# An antibody Fv against an IraD/Gp25-like protein

Our starting design is an antibody Fv, modelled against an IraD/Gp25-like domain-containing protein from Enterocloster.

Target: MDGQDYVLTIKGSPHAEKIRRSLTTLFDTRESSQPGDRDFGLSWQCLDEPPEVAESMMAMEIIRKVERYEPEAEVEDITYEYTDGKMVPHILITGKEGQNE

Starting design: VH: EVQLQESGPSLVKPSQTLSLTCSVTGDSITSNSWSWIRKFPGNKLEYMGYIHNEGKTSYHPSLKSRISITRDTSKNQYYLQLNSVTTEDTATYYCARPNFDYWGQGTSVTVSS VL: DIVLTQSPATLSVTPGDSVSLSCRASQSTGLVIHWYQQKSHESPRLLIKYAKLKASGIPSRFSGSGSGTDFTLSINSVETEDFGMYFCQQSTEFPLTFGGGTKLEIK

In silico complex, binder last:
């Protein structure tokens, strides 16, 4: 059983399953691996920096990519756990108020 | 619940080495990285450095020649050594976890002859 | 090093006032500004991370905004327990740096 690269929790949306599917695809895809959209996905680069800098780079990427690729979702919180030397983000997502359009 | 507690001398003479201990409970020191931060008189905060969960360290460039951060995983403690102190090293010293969501209570250190 | 400049240095207000505290970075930090509160004789407390995300247990009257070089911490209807020091901090680039702080005090 492979260890998880992230933990995704979604709250407060009637569209949670759609959002989970969309964000799982976004987070599981390596950036530059999609021929039609090289910005899609995450870099998942581990940096030899102080942990706050490495966490900051990860959080900034997650927040920006969620805003770009899943407008119905909002990042509520990101925390980090280190398991066997691996940084594992815990990402809390809330749905924005319904689809008013 | 993660808790951090600083301990060490409250008074150190100039040119001596300042040695502080951070005792961690509620988390394994090897499952995270751990930092030292100090607050000078006048409310200026300075990040000093950290020790990574695998034991590597990174230090503020201005302190690199005289700072050492080490750990003892069997005691779940990590340590600060600051060599050749001057009165400008007088500060409250904090240990903290990454993203600084948990801080120790702080320990006041005065450098004076 | 990224220099963070906080203004004003001191902000005197009456409970119930709404206030804004500024943090300006010498170069872009993206979203990576964090805000801390430190009351007398206490350790710093994380309020806001990544410019706008409230830390656990932080009252709704606190909010953060901004990106790049200009960031704001807002307190809507200041309460008596809010008086103290407020610091911003960047984690975009090593070494990590803090702003000089804003003192929020009763008028």
């Amino acid at each position: 059983m492979d260890g998880q690269d992230y933990v995704l929790t979604i709250k407060g949306s009637p569209h949670a399953e759609k959002i989970r599917r969309s964000l799982t695809t976004l987070f599981d895809t390596r950036e530059s691996s999609q021929p039609g959209d090289r910005d899609f996905g995450l870099s998942w680069q581990c940096l030899d920096e102080p942990p706050e800098v490495a966490e900051s780079m990860m959080a900034m990427e997650i927040i920006r990519k969620v805003e770009r690729y899943e407008p119905e979702a909002e990042v509520e919180d990101i925390t980090y756990e280190y398991t066997d030397g691996k940084m594992v983000p815990h990402i809390l997502i809330t749905g924005k108020e319904g689809q008013n359009e | 619940e993660v808790q951090l507690q600083e301990s060490g001398p409250s008074l150190v003479k100039p040119s001596q080495t300042l040695s502080l201990t951070c005792s961690v409970t509620g988390d394994s020191i090897t499952s995270n990285s751990w930092s030292w931060i100090r607050k000078f008189p006048g409310n200026k905060l300075e990040y000093m450095g950290y020790i990574h969960n695998e034991g590597k360290t990174s230090y503020h460039p201005s302190l690199k020649s005289r700072i050492s951060i080490t750990r003892d995983t069997s005691k779940n403690q990590y340590y600060l050594q600051l060599n050749s102190v001057t009165t400008e090293d007088t500060a409250t010293y904090y240990c903290a976890r990454p993203n600084f969501d948990y801080w120790g209570q702080g320990t006041s250190v005065t450098v004076s002859s | 090093d990224i220099v963070l400049t906080q203004s004003p240095a001191t902000l005197s207000v009456t409970p119930g006032d709404s206030v804004s505290l500024s943090c300006r970075a010498s170069q872009s930090t993206g979203l990576v500004i964090h805000w801390y509160q430190q009351k007398s004789h206490e350790s710093p407390r994380l309020l806001i991370k990544y410019a706008k995300l409230k830390a656990s247990g932080i009252p709704s009257r606190f909010s953060g905004s901004g990106s790049g070089t200009d960031f704001t911490l807002s307190i809507n209807s200041v309460e008596t327990e809010d008086f103290g020091m407020y610091f911003c901090q960047q984690s975009t680039e090593f070494p990590l740096t803090f702003g000089g702080g804003t003192k929020l005090e009763i008028k």

Each chain is numbered sequentially. Binder residues carry a VH or VL label, and unlabelled residues are the target's.

VH rests on Pro50 and Pro51, where a target helix begins. VL lies along that helix, touching Glu52, Ser56, Ala59, Met60 and Ile63, and VL Lys49 reaches a neighbouring strand to pair with Asp77.

Every structure and every change in binding here is a prediction, with no measurement behind it. We compare each mutant with the template, the best design up to that point.

## The edges of the interface

The mutant bearing VH P98N is predicted to perform like the template. The CDR-H3 proline only grazes Glu52 and Glu55, whereas asparagine packs on Glu52 and hydrogen-bonds to Glu55. VH Tyr50 loses Pro50, which may offset the gain.

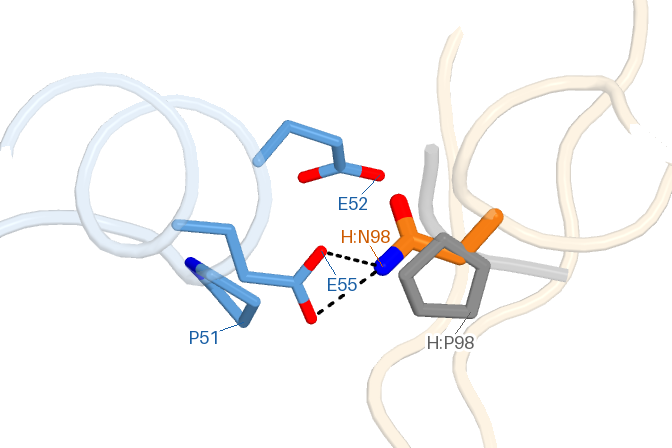
VH P98N beside target Pro51, Glu52 and Glu55, with the old side chain gray, the new one orange and the target's residues blue. The close-ups each come from a single predicted structure, whose polar contacts are dashed; the description keeps to bonds found in a majority of the models.

When VH N32K is introduced, the modelled complex is about as tight as before. Asparagine brushes Tyr82, while the flexible lysine finds no lasting partner. Across the interface, the salt bridge between VL Lys52 and Glu67 disappears at no evident cost.

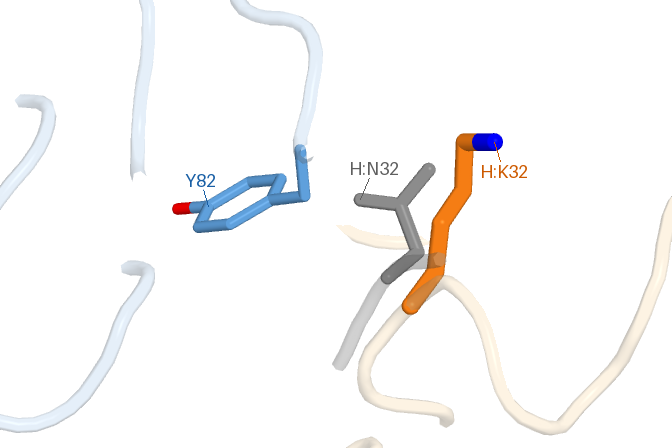
VH N32K near target Tyr82.

Under VL G30L, the predicted interface becomes stronger, and this mutant is our new template. Glycine skims Met60 and Arg64, yet leucine makes no steady contact. VL Ser91 gains a hydrogen bond to Ser56 while VL Leu31 leaves Ile63. The benefit may be indirect, perhaps because replacing glycine restrains CDR-L1.

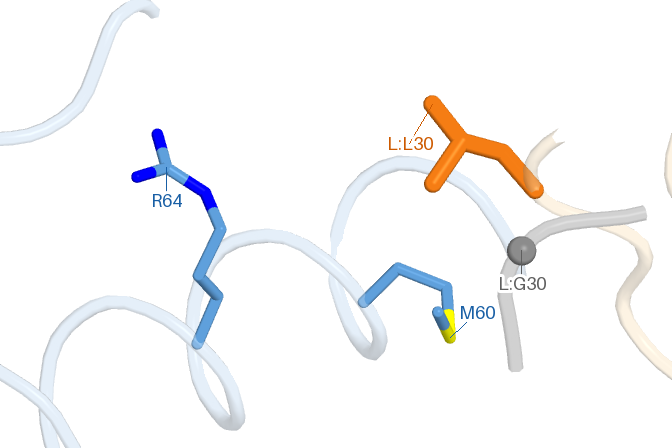
VL G30L near target Met60 and Arg64.

Next comes VH N32M + VL L53N, a large predicted regression. No reliable pose emerges, so we have no new contacts to read. In the template, VH Asn32 brushes Tyr82 and VL Leu53 lies against Glu76. Losing that nonpolar leucine may hurt, but we cannot separate the mutations.

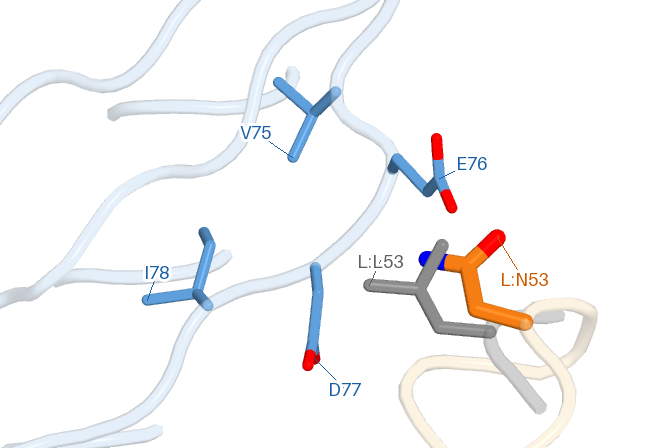
VL L53N laid onto the earlier design's pose, beside target Val75, Glu76, Asp77 and Ile78.

## The start of the target helix

Swapping in VH S31T + S33P + Y50L + P98V gives a stronger predicted binder, and we carry all four forward. VH Thr31 grazes Tyr82 just as serine did. VH Pro33 keeps serine's contact with Pro51 and adds Tyr82. VH Leu50 covers Pro51 and Glu52, where tyrosine covered Pro50 and Pro51.

VH Val98 packs on Pro51 and Glu52, firmer contact than proline made, and VL Phe94 also settles on Glu52. Compact nonpolar groups seem to suit the target's proline ring and glutamate's carbon stem, though the credit belongs to the set.

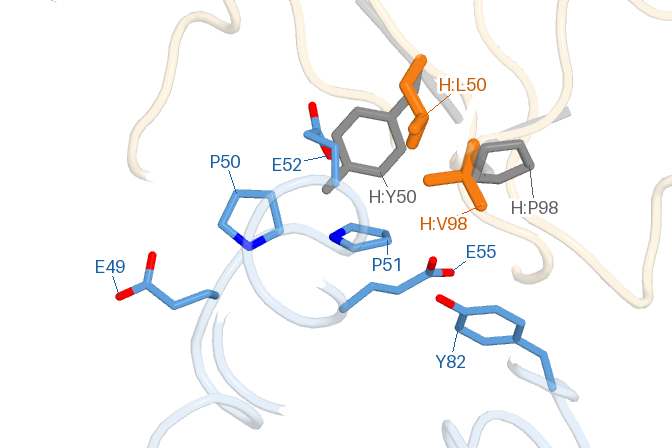
VH Y50L + P98V around target Pro50, Pro51, Glu52 and Glu55.

The mutant bearing VH S58L + VL Y50H is predicted to fall far short of the template. VH Ser58 gives up its hydrogen bond to Glu52, and leucine meets Pro50 instead. VL Tyr50 spans Ala59 and Met60, but the smaller histidine holds only Ala59. VL Phe94 also leaves Glu52, so both parts of the helix appear less well covered.

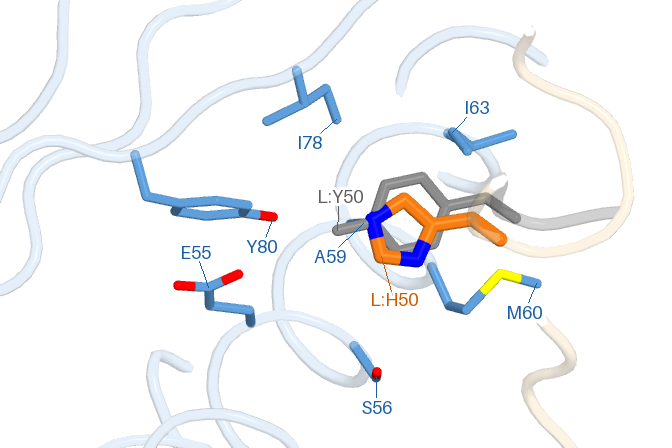
VL Y50H facing target Ser56, Ala59, Met60 and Ile63.

With VL T92D + F94R, the computed complex is essentially no tighter or weaker, so the template stays. Aspartate skims Val53 as threonine did. Arginine keeps phenylalanine's packing on Glu52 and adds Pro50, with no salt bridge seen. Its long stem may stand in for the ring.

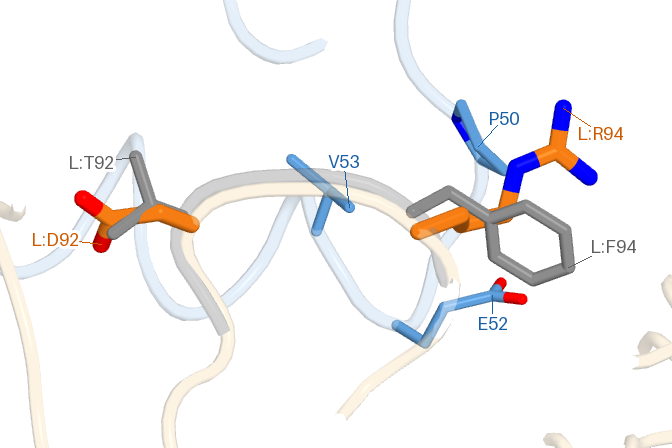
VL T92D + F94R beside target Pro50, Glu52 and Val53.

Under VL K49E + L53M + S91D + T92K, the predicted interface becomes far weaker, and the pose is too uncertain to interpret. In the template, VL Lys49 binds Asp77 and the Ile78 backbone, VL Leu53 touches Ile63, Val75 and Glu76, VL Ser91 hydrogen-bonds to Ser56, and VL Thr92 grazes Val53. New carboxylates could be repelled by Asp77 and Glu52, but neither is tested alone.

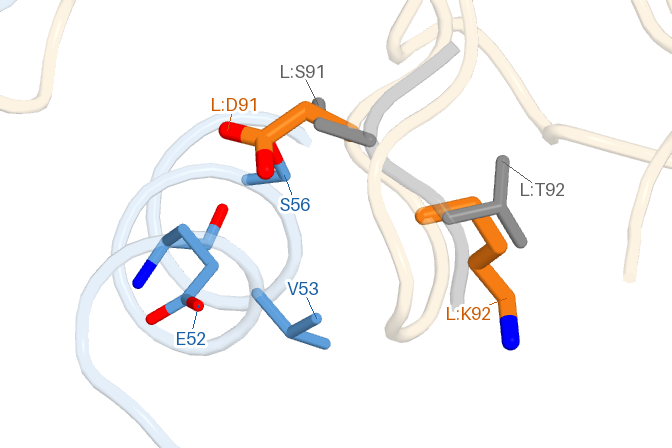
VL S91D + T92K laid onto the earlier design's pose, near target Glu52, Val53 and Ser56.

## The Tyr82 strand and the helix face

For VH T31V, the prediction is no real change from the template. Valine replaces a hydroxyl with a methyl and touches Tyr82 just as lightly, suggesting that the hydroxyl contributes little.

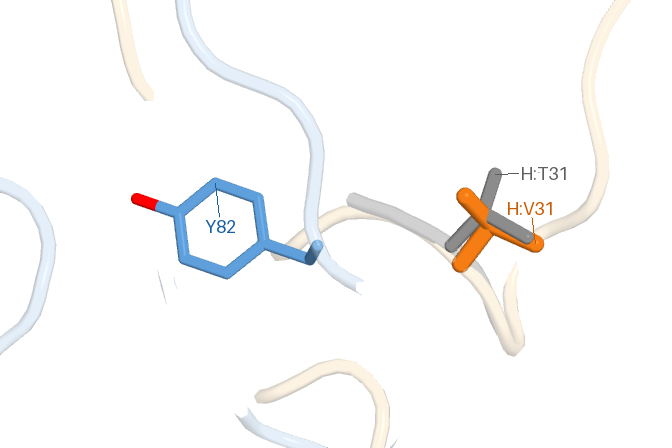
VH T31V next to target Tyr82.

Swapping in VH N32H + VL L30E leaves a stronger predicted binder, which becomes the template. Where asparagine only brushed Tyr80 and Tyr82, histidine hydrogen-bonds to the Tyr80 backbone. VH Thr31 now forms a backbone-to-backbone bond with Tyr82. VL Glu30, like leucine, has no steady partner. Securing the strand's edge is the likelier explanation, although the mutations arrive together.

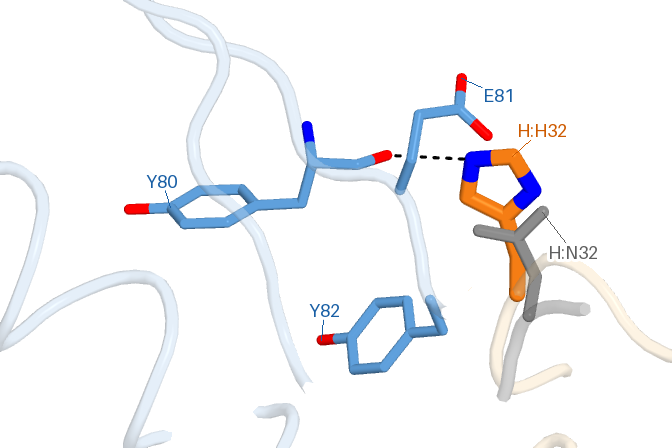
VH N32H alongside target Tyr80, Glu81 and Tyr82.

The mutant bearing VH L50Y + VL L31I is predicted to underperform the template badly. The returning tyrosine takes Pro50 and Pro51 in place of leucine's Glu52. VL Ile31 reaches Met60 and Ile63, where leucine had no steady contact, and VL Glu30 also meets Met60. But VL Phe94 loses Glu52, VL Tyr50 loses Ser56, and VL Ser91 drops a hydrogen bond to Ser56. The added packing seems to compensate poorly.

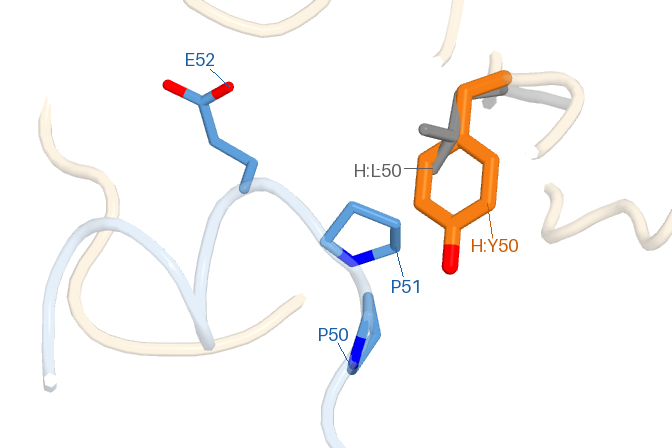
VH L50Y against target Pro50, Pro51 and Glu52.

When VH S58R + N99D + VL Y50L + L53I are introduced, the modelled complex is weaker. VH Arg58 lands on Pro50, whereas serine skimmed Glu52. VH Asp99 puts negative charge beside Glu55, which neutral asparagine only grazed. VL Leu50 keeps Ala59 but lacks tyrosine's reach to Ser56 and Met60, and VL Ile53 trades Ile63 for Glu76. Repulsion and thinner helix coverage could both contribute.

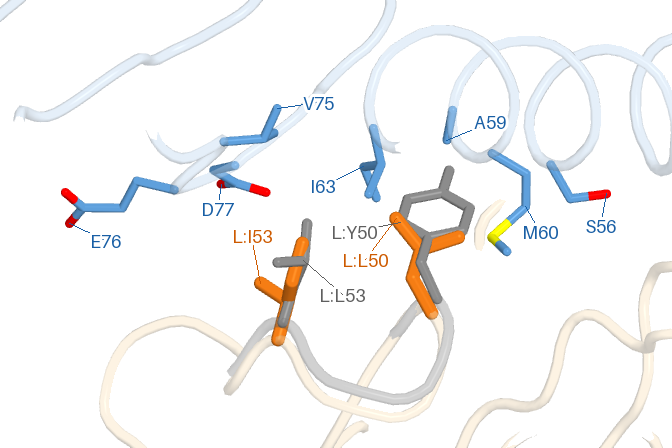
VL Y50L + L53I near target Ser56, Ala59, Met60, Ile63 and Glu76.

Under VH N99G + VL L31I, the predicted interface weakens. Glycine, like asparagine, hardly meets Glu55. VL Ile31 again adds Met60 and Ile63, VL Glu30 meets Met60, and VL Ser91 again drops a bond to Ser56. VH His32 also releases Tyr80. The repeated pattern suggests that this isoleucine shifts the fit, though it never appears alone.

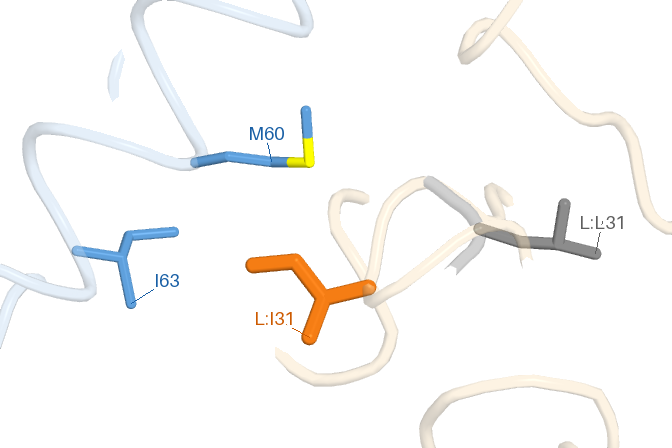
VL L31I by target Met60 and Ile63, with the old binder laid onto the new pose.

## The VH loops and their VL neighbours

Now VH P33S + N53L + S58G + V98T, a predicted step back from the template. VH Ser33 keeps only a trace of proline's packing on Pro51 and none on Tyr82. VH Leu53 and VH Thr98 preserve their predecessors' contacts with Tyr82 and Glu52 respectively, while VH Gly58 loses serine's light touch on Glu52. The hydrogen bonds to Tyr80 and Tyr82 vanish, and VL Phe94 leaves Glu52. Proline may help hold CDR-H1 against the strand.

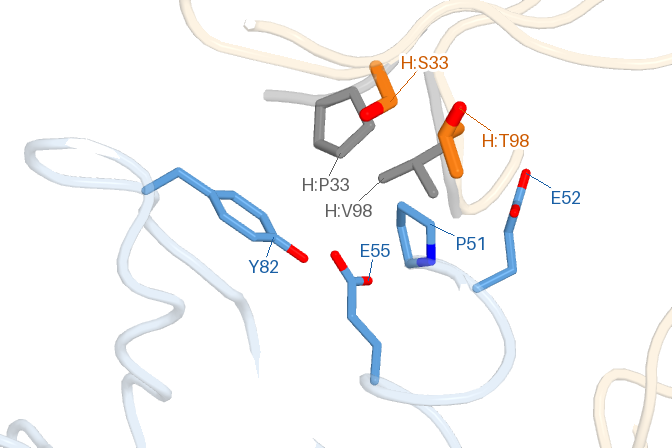
VH P33S + V98T around target Pro51, Glu52, Glu55 and Tyr82.

Swapping in VH T30G + N53L + S58F + VL L53P leaves a much weaker predicted binder. VH position 30 has no steady contact either way. VH Leu53 adds Gly85 to Tyr82, and VH Phe58 leaves Glu52 for Pro50 and Pro51. VL Pro53 loses Ile63 and merely brushes Glu76.

VH Ser35 gains a bond to Glu52 and VH Val98 reaches Glu55, but the backbone bonds to Tyr82 and Ser56 go, and VL Phe94 slides from Glu52 to Pro50. Bulk at VH position 58, or proline constraining CDR-L2, may disturb the seating.

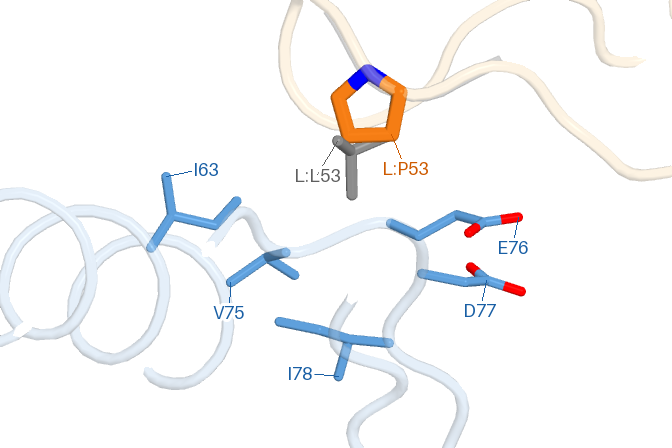
VL L53P near target Ile63, Val75, Glu76 and Asp77.

The mutant bearing VH L50Y + VL T92F is predicted to trail the template by a wide margin. Tyrosine keeps leucine's Glu52 contact and adds Pro50 and Pro51. VL Phe92 packs on Met60, where threonine skimmed Val53, and VL Glu30 gains Met60 and a salt bridge to Arg64. These gains do not explain the result. As in the earlier VH L50Y mutant, however, VL Phe94 loses Glu52, hinting that tyrosine crowds this spot.

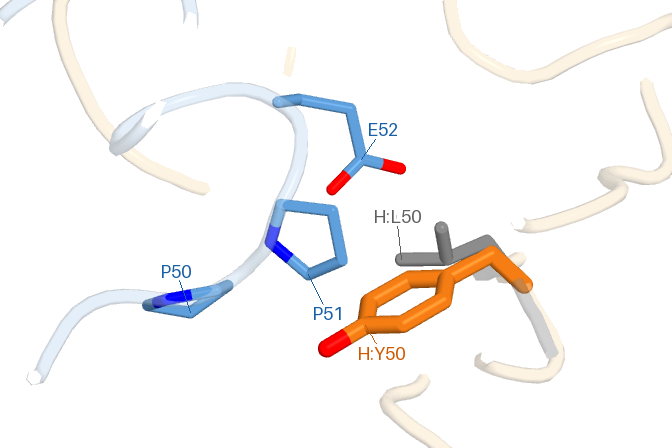
VH L50Y beside target Pro50, Pro51 and Glu52.

When VH T31S is introduced, the modelled complex is about the same, and we keep threonine. Serine makes the same bond to Tyr82, as we might expect when only backbone atoms are involved.

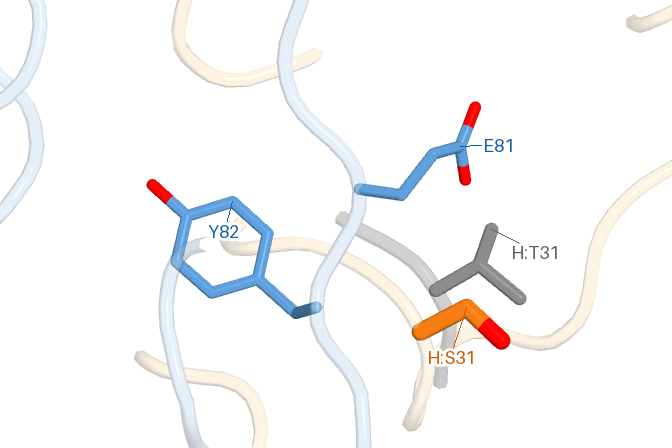
VH T31S alongside target Glu81 and Tyr82.

## What the target wants

The best design overall carries VH S31T + N32H + S33P + Y50L + P98V and VL G30E. It is predicted to bind far better than the start, with a confidently modelled interface.

Final design: VH: EVQLQESGPSLVKPSQTLSLTCSVTGDSITTHPWSWIRKFPGNKLEYMGLIHNEGKTSYHPSLKSRISITRDTSKNQYYLQLNSVTTEDTATYYCARVNFDYWGQGTSVTVSS VL: DIVLTQSPATLSVTPGDSVSLSCRASQSTELVIHWYQQKSHESPRLLIKYAKLKASGIPSRFSGSGSGTDFTLSINSVETEDFGMYFCQQSTEFPLTFGGGTKLEIK

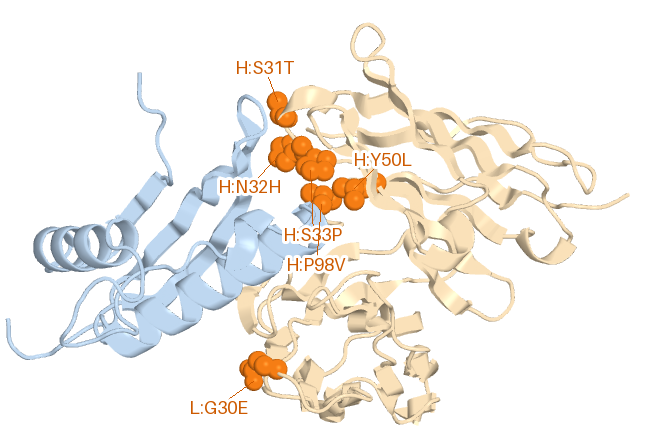
The whole final complex, with the target pale blue, the binder pale orange and side chains that differ from the start as orange spheres.

Around Pro51 and Glu52, the predictions favor compact nonpolar side chains: VH Pro33, Leu50 and Val98. Glu52 also takes a hydrogen bond from VH Tyr47 and packing from VL Leu96 and Phe94, where arginine appears tolerable. Along the Tyr80–Tyr82 strand, they favor hydrogen bonds to the target backbone, from VH His32 and the main chain of VH position 31, where small side chains seem interchangeable.

On the helix face, they favor the broad ring of VL Tyr50, nonpolar VL Val32 and Leu53, and a small hydrogen-bonding VL Ser91 at Ser56. VL Lys49 supplies positive charge for Asp77.

The predictions lean against tyrosine at VH 50, bulk at VH 58, isoleucine at VL 31, shrinking VL Tyr50, replacing VL Leu53, and placing acids beside the target's acids. These cautions all come from combined mutations, so each is an inference. Extra packing on Pro50 or Met60 does not appear to repay losing the hold on Glu52, Ser56 or the strand.